# Mutating a helical minibinder against a bacterial ferredoxin

The target is a bacterial protein containing a 2Fe-2S ferredoxin-type domain.

Target sequence: MTMVTFISADGENRLEVDAPAGAVLLEVAQAAGQPLEGTCEGQMACSTCHVIVDAADFDRLPRASEDEEDMLDLAAAATRTSRLACQIILSEQLDALTVRIPGEFNNMQGM

Starting binder: GPSLREARRNVIYYSFMIDESKDLIRKAKKKIKIASGKALKRKKKLLRKIIAHKKKMIRQYKIWKKILKKKEAEHGGGGHHHHNHN

The target's site spans a loop from E37 to T48, an acidic helix (E66, D67, D70, D73) that also bears nonpolar M71 and L74, and the C-terminal stretch from E104 to M111. The binder has 86 residues and two helices.

All structures and binding outcomes here are computed rather than measured. Each design adds one binder mutation to the reference, the best design so far, and is compared with it.

## R to H at position 42

Q: Binder R42 lies against target E66, D67 and D70, forming salt bridges with E66 and D70. What does histidine do here?

A: It is predicted to impair binding. H42 touches only E66, although binder K49 gains a salt bridge to target D67. Histidine is probably too short to span the acidic patch.

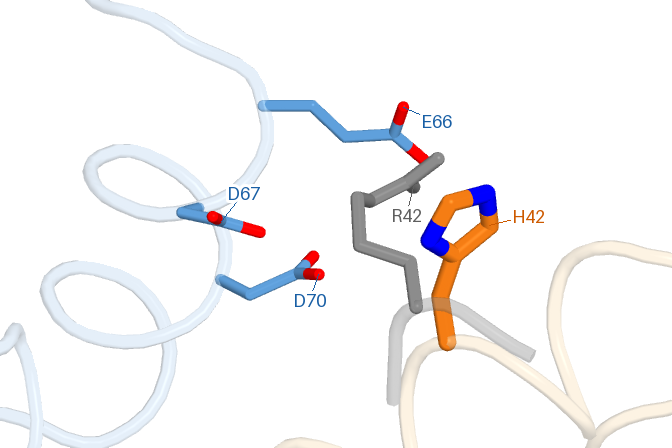
R (gray) to H (orange) at position 42, with target E66, D67 and D70 (blue). Throughout, dashed lines are the polar contacts of just the one model drawn; only those that persist from model to model count as bonds in the text.

## K to I at position 27

Q: Binder K27 rests on target L74 and hydrogen-bonds to its backbone. How does isoleucine compare?

A: Predicted binding is essentially unchanged, and the reference stays. I27 loses the hydrogen bond but still touches L74, where binder A28 replaces K31 as a contact. Nonpolar contact may suffice.

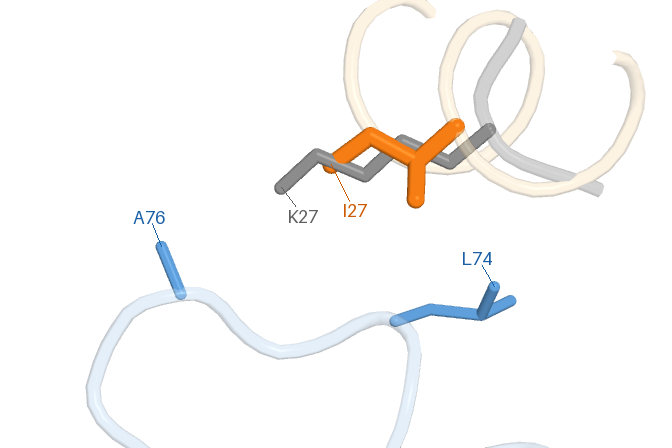
K to I at position 27, with target L74 and A76.

## R to L at position 42

Q: What if leucine replaces binder R42, the partner of target E66 and D70?

A: Predicted binding is reduced. L42 contacts E66 alone, and the likely cost is the two salt bridges, which a hydrocarbon cannot form.

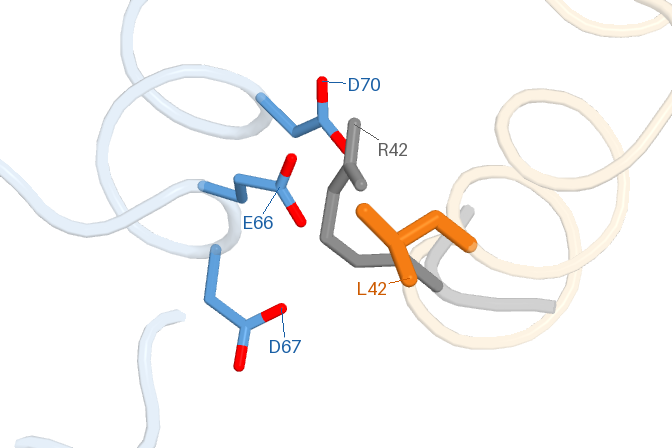
R to L at position 42, with target E66, D67 and D70.

## I to R at position 50

Q: Binder I50, on the second helix, sits against target A45 and M71. How does arginine fare?

A: It is predicted to be severely damaging. The binder cannot be placed reliably, so new contacts are unknown. A long, charged side chain probably fits this nonpolar spot poorly.

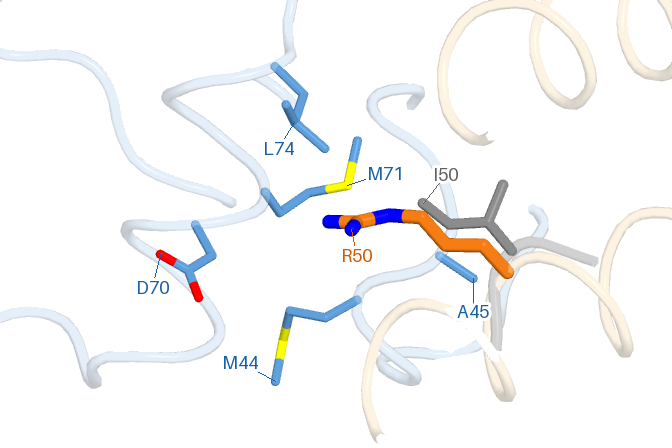
I to R at position 50, with target A45, M71 and neighbors.

## K to A at position 27

Q: Binder K27 reaches the backbone of target L74. What follows from trimming it to alanine?

A: The mutation is predicted to be tolerated, but is not kept. Binder A27 and A28 touch L74, while binder K31 no longer does. The hydrogen bond again appears dispensable.

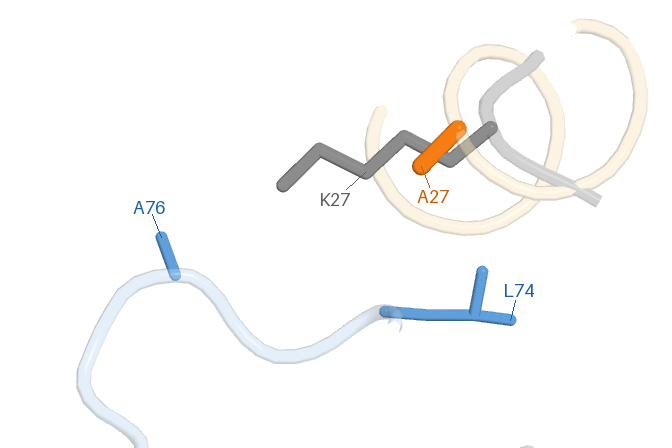
K to A at position 27, with target L74 and A76.

## I to P at position 50

Q: What if proline takes the place of binder I50 against target A45 and M71?

A: Predicted binding is sharply reduced, and no dependable arrangement of the complex emerges. Proline likely distorts the helix and removes nonpolar bulk.

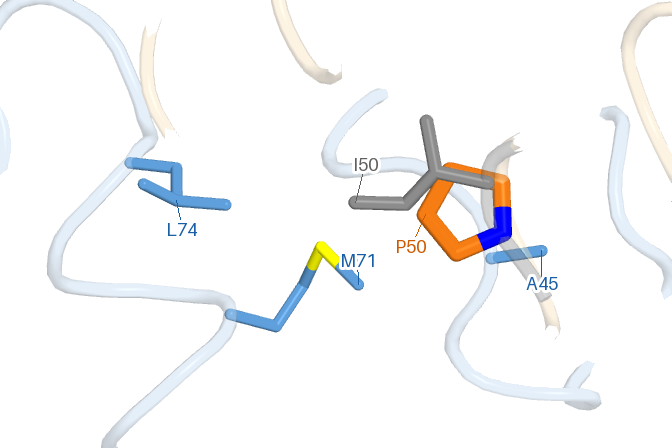
I to P at position 50, with target A45, M71 and L74.

## R to M at position 42

Q: Binder R42 spans target E66, D67 and D70. How does long, flexible methionine compare?

A: It is predicted to be damaging. M42 retains only the E66 contact, while binder I12 picks up target M111. Length without charge seems insufficient.

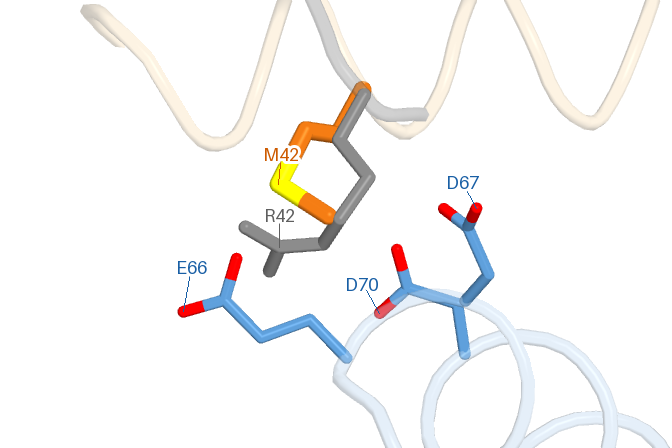
R to M at position 42, with target E66, D67 and D70.

## L to H at position 24

Q: Binder L24, on the first helix, leans on target M71 and L74. What is the effect of histidine?

A: It is predicted to improve binding, and this design becomes the reference. H24 touches the same pair, while binder E20 loses its hydrogen bond to target S47 and binder K31 loosens from target D73 and L74. The ring may fit better, but the contacts do not explain the gain.

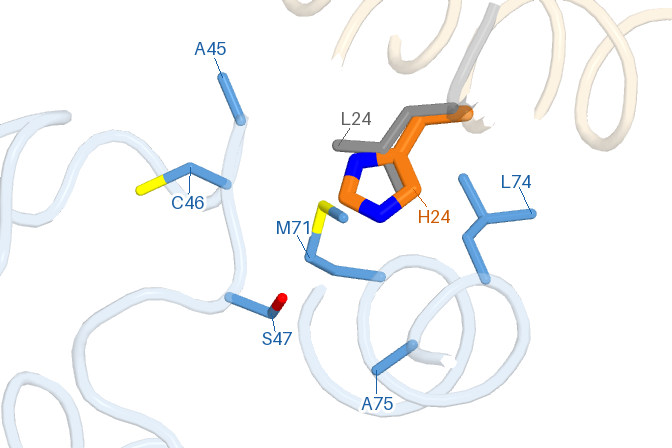
L to H at position 24, with target S47, M71, L74 and neighbors.

## L to K at position 40

Q: Binder L40 has no lasting contact with the target. Does lysine there matter?

A: Predicted binding is about the same, so leucine stays. Binder A28 gains contact with target L74, but K40 remains off the interface, which probably explains the indifference.

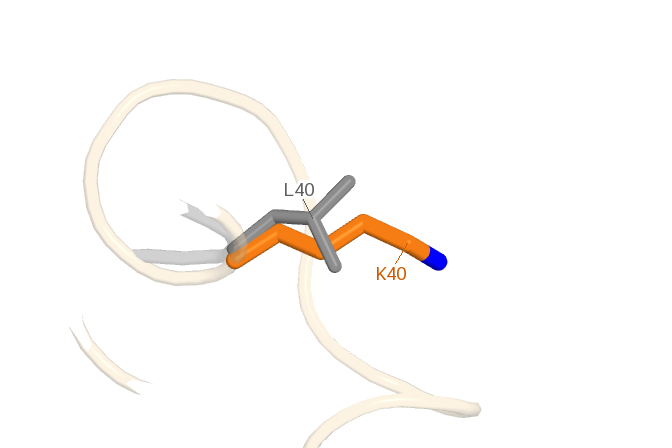
L to K at position 40, with no target residue close enough to show.

## Y to M at position 13

Q: Binder Y13 touches target E37 and M108 and hydrogen-bonds to T39. How does methionine fare?

A: It is predicted to be tolerated, without displacing the reference. M13 meets target E37, F105 and M108. Binder H53 leaves target A45 and hydrogen-bonds to T39, and binder K31 pairs with target D73. These gains may offset the lost hydroxyl.

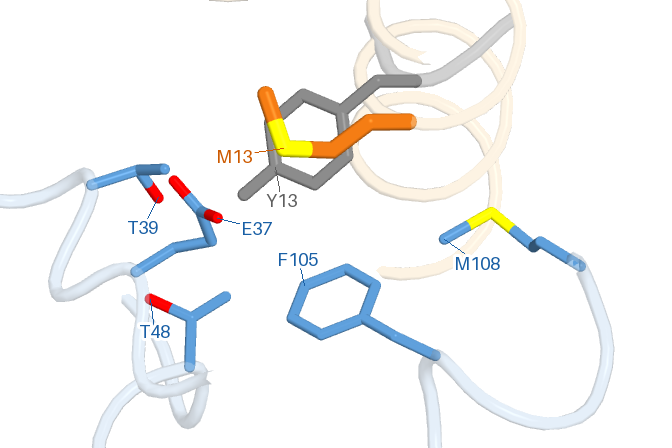
Y to M at position 13, with target E37, T39, F105 and M108.

## K to E at position 49

Q: Binder K49 only grazes target Q43 and A45. What does reversing its charge do?

A: Predicted binding is reduced. E49 grazes the same residues, so direct contacts offer no explanation. Longer-range repulsion from the target's acidic helix is plausible.

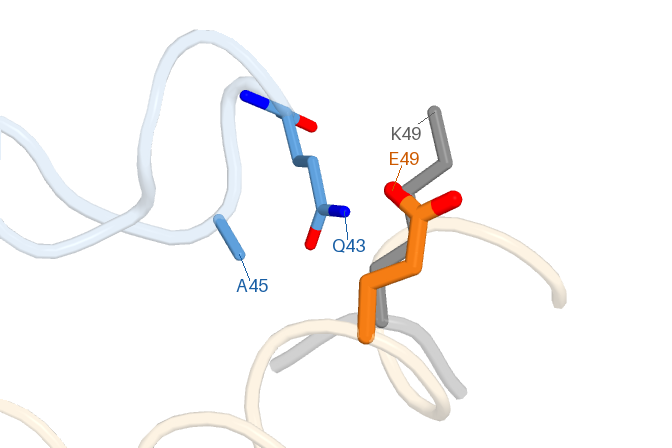
K to E at position 49, with target Q43 and A45.

## L to V at position 46

Q: Binder L46 nestles against target D70, M71 and L74. What happens with valine?

A: It is predicted to impair binding greatly. V46 loses M71 and only brushes D70 and L74, suggesting that it is too short. New contacts elsewhere, including a salt bridge from binder K45 to target D67, do not compensate.

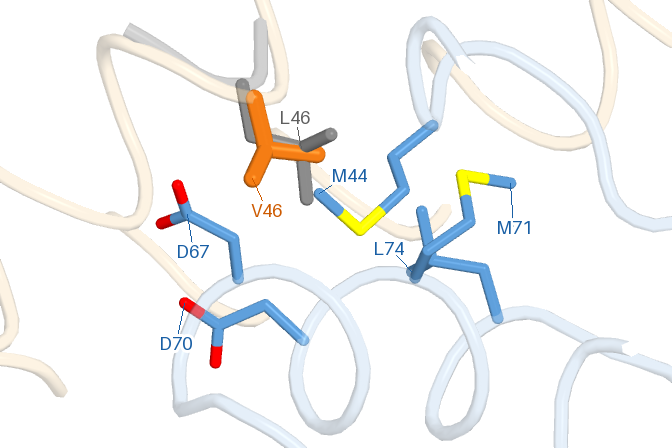
L to V at position 46, with target D67, D70, M71 and L74.

## R to K at position 42

Q: Binder R42 lies along target E66 and D70 and pairs with both charges. How does lysine, also positive, compare?

A: Predicted binding is strongly reduced. K42 forms salt bridges with E66 and D67, but loses D70 and the close packing. Binder H53 also replaces Y13 in hydrogen-bonding to target T39. Every replacement at position 42 loses D70, so arginine's reach and broad guanidinium group probably matter beyond charge.

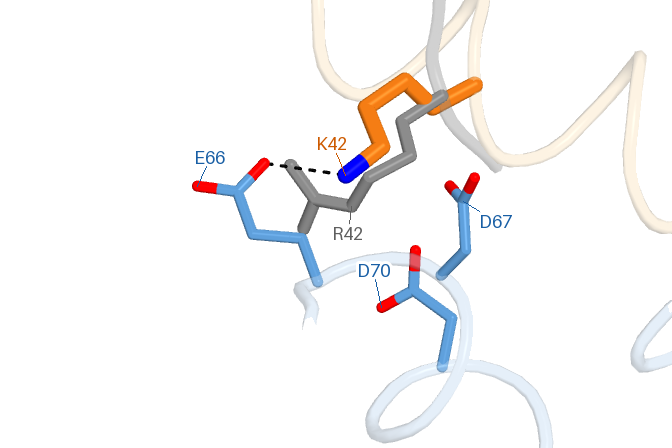
R to K at position 42, with target E66, D67 and D70.

## K to E at position 31

Q: In the reference, binder K31 makes only glancing contact with target D73 and L74. What does glutamate do?

A: It is predicted to be highly damaging, leaving the binder's placement uncertain. The reference manages without a K31 salt bridge, so repulsion near D73 is a likelier cause than a lost contact.

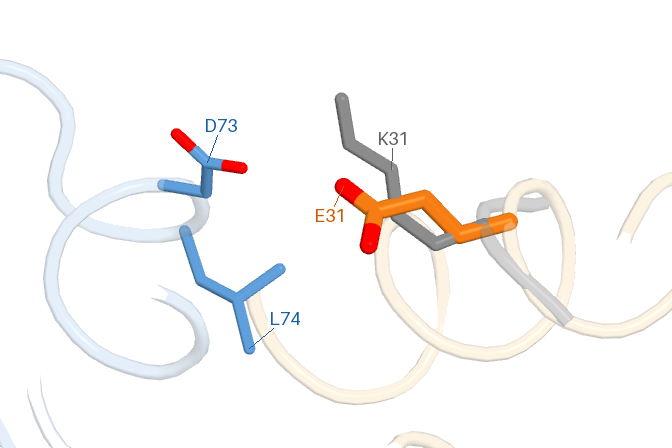
K to E at position 31, overlaid on the reference's pose, with target D73 and L74.

## R to W at position 5

Q: Binder R5, early in the first helix, has no regular target partner. What does bulky tryptophan bring?

A: Predicted binding is effectively unchanged, and the mutation is set aside. W5 reaches target M111 and binder A28 meets target L74, but these peripheral contacts apparently add little.

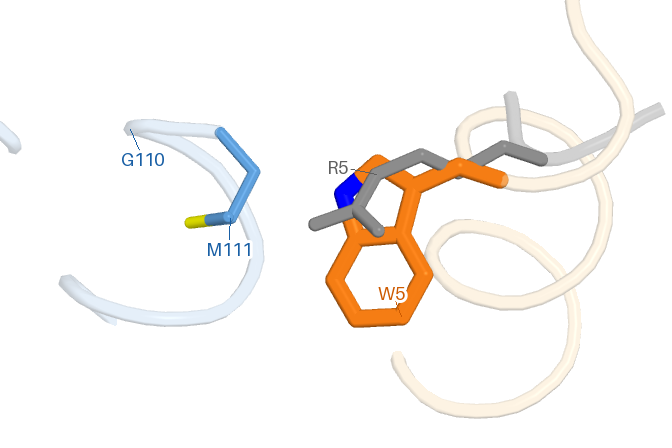
R to W at position 5, with target G110 and M111.

## R to Q at position 5

Q: What if the same unengaged R5 becomes neutral glutamine?

A: This is predicted to be tolerated, and the reference stands. Q5 finds no stable partner either, suggesting that charge here matters little.

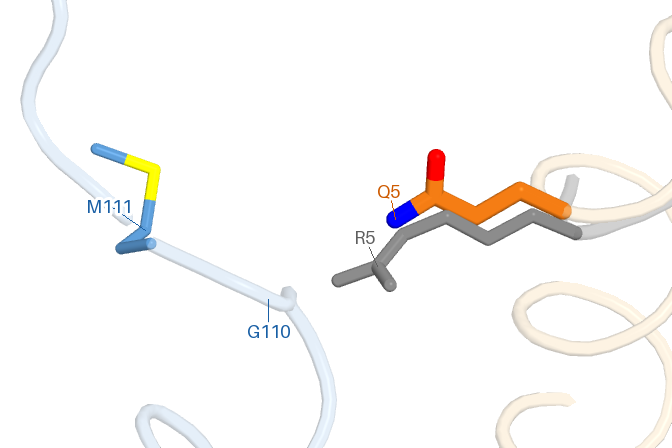
R to Q at position 5, with target G110 and M111.

## M to T at position 17

Q: Binder M17 rests on T48 in the target's loop. How does the smaller, polar threonine fare?

A: It is predicted to be advantageous, and joins H24 in the new reference. T17 only skims T48. Binder Y13 trades its hydrogen bond to target T39 for packing against T39 and F105, binder E20 regains target S47, and binder H53 leaves target A45. A smaller residue may let its neighbors settle better.

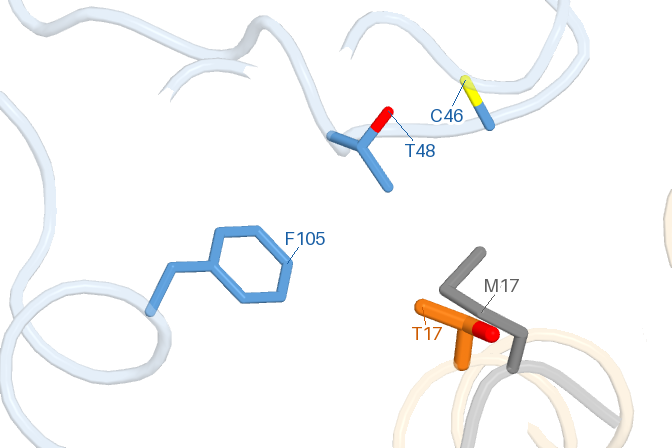
M to T at position 17, with target C46, T48 and F105.

## A to V at position 73

Q: Binder A73, late in the second helix, makes no persistent target contact. What does valine change?

A: Predicted binding is much the same, and alanine is retained. V73 is presumably too distant to affect the interface.

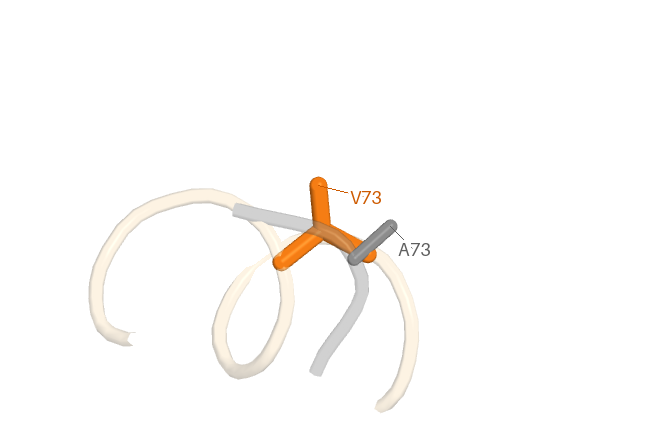
A to V at position 73, with no target residue close enough to show.

## M to H at position 57

Q: Binder M57 lies against target T39. What is the effect of histidine?

A: Predicted binding is greatly reduced. H57 keeps that contact and adds a hydrogen bond, and binder H24, A28 and L46 gain contacts with target L74. However, binder I50 loses target M71, and binder H53 loses its packing against T39. These losses may outweigh the additions.

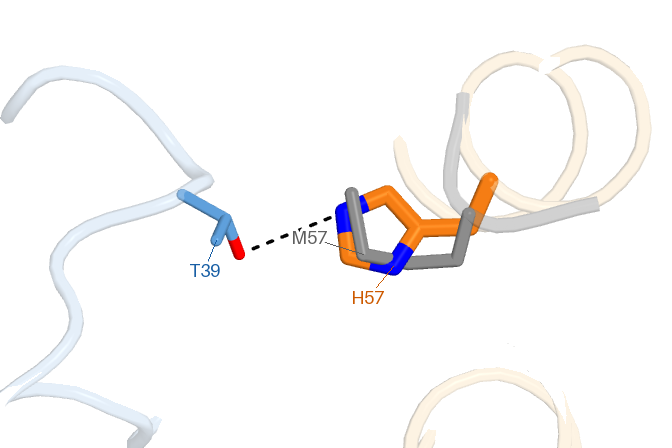
M to H at position 57, with target T39.

## The resulting design and what the target favors

The best design carries L to H at position 24 and M to T at position 17. Its interface is modelled with confidence, and predicted binding is greatly improved over the start.

Final binder: GPSLREARRNVIYYSFTIDESKDHIRKAKKKIKIASGKALKRKKKLLRKIIAHKKKMIRQYKIWKKILKKKEAEHGGGGHHHHNHN

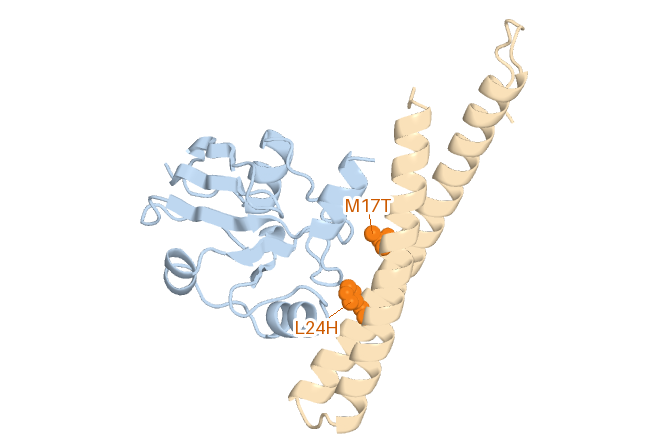
The final complex, with the target pale blue, the binder pale orange and the mutated side chains as orange spheres.

On the binder's second helix, the predictions favor arginine at 42 against target E66 and D70, with binder K43 also pairing with D70. They favor sizeable nonpolar side chains at 46 and 50 over target M71, and methionine over histidine at 57, where it joins binder H53 on target T39.

On the first helix, they favor histidine at 24 against target M71 and L74, and compact threonine at 17 beside the target's loop. Position 13 accepts tyrosine or methionine, while binder F16, never varied, contacts target E104, F105 and M108. Binder positions 5, 27, 40 and 73 tolerate the mutations tried.

The predictions disfavor negative charge at binder positions 31 and 49, a shorter side chain at 46, arginine or proline at 50, and replacing R42, even with lysine.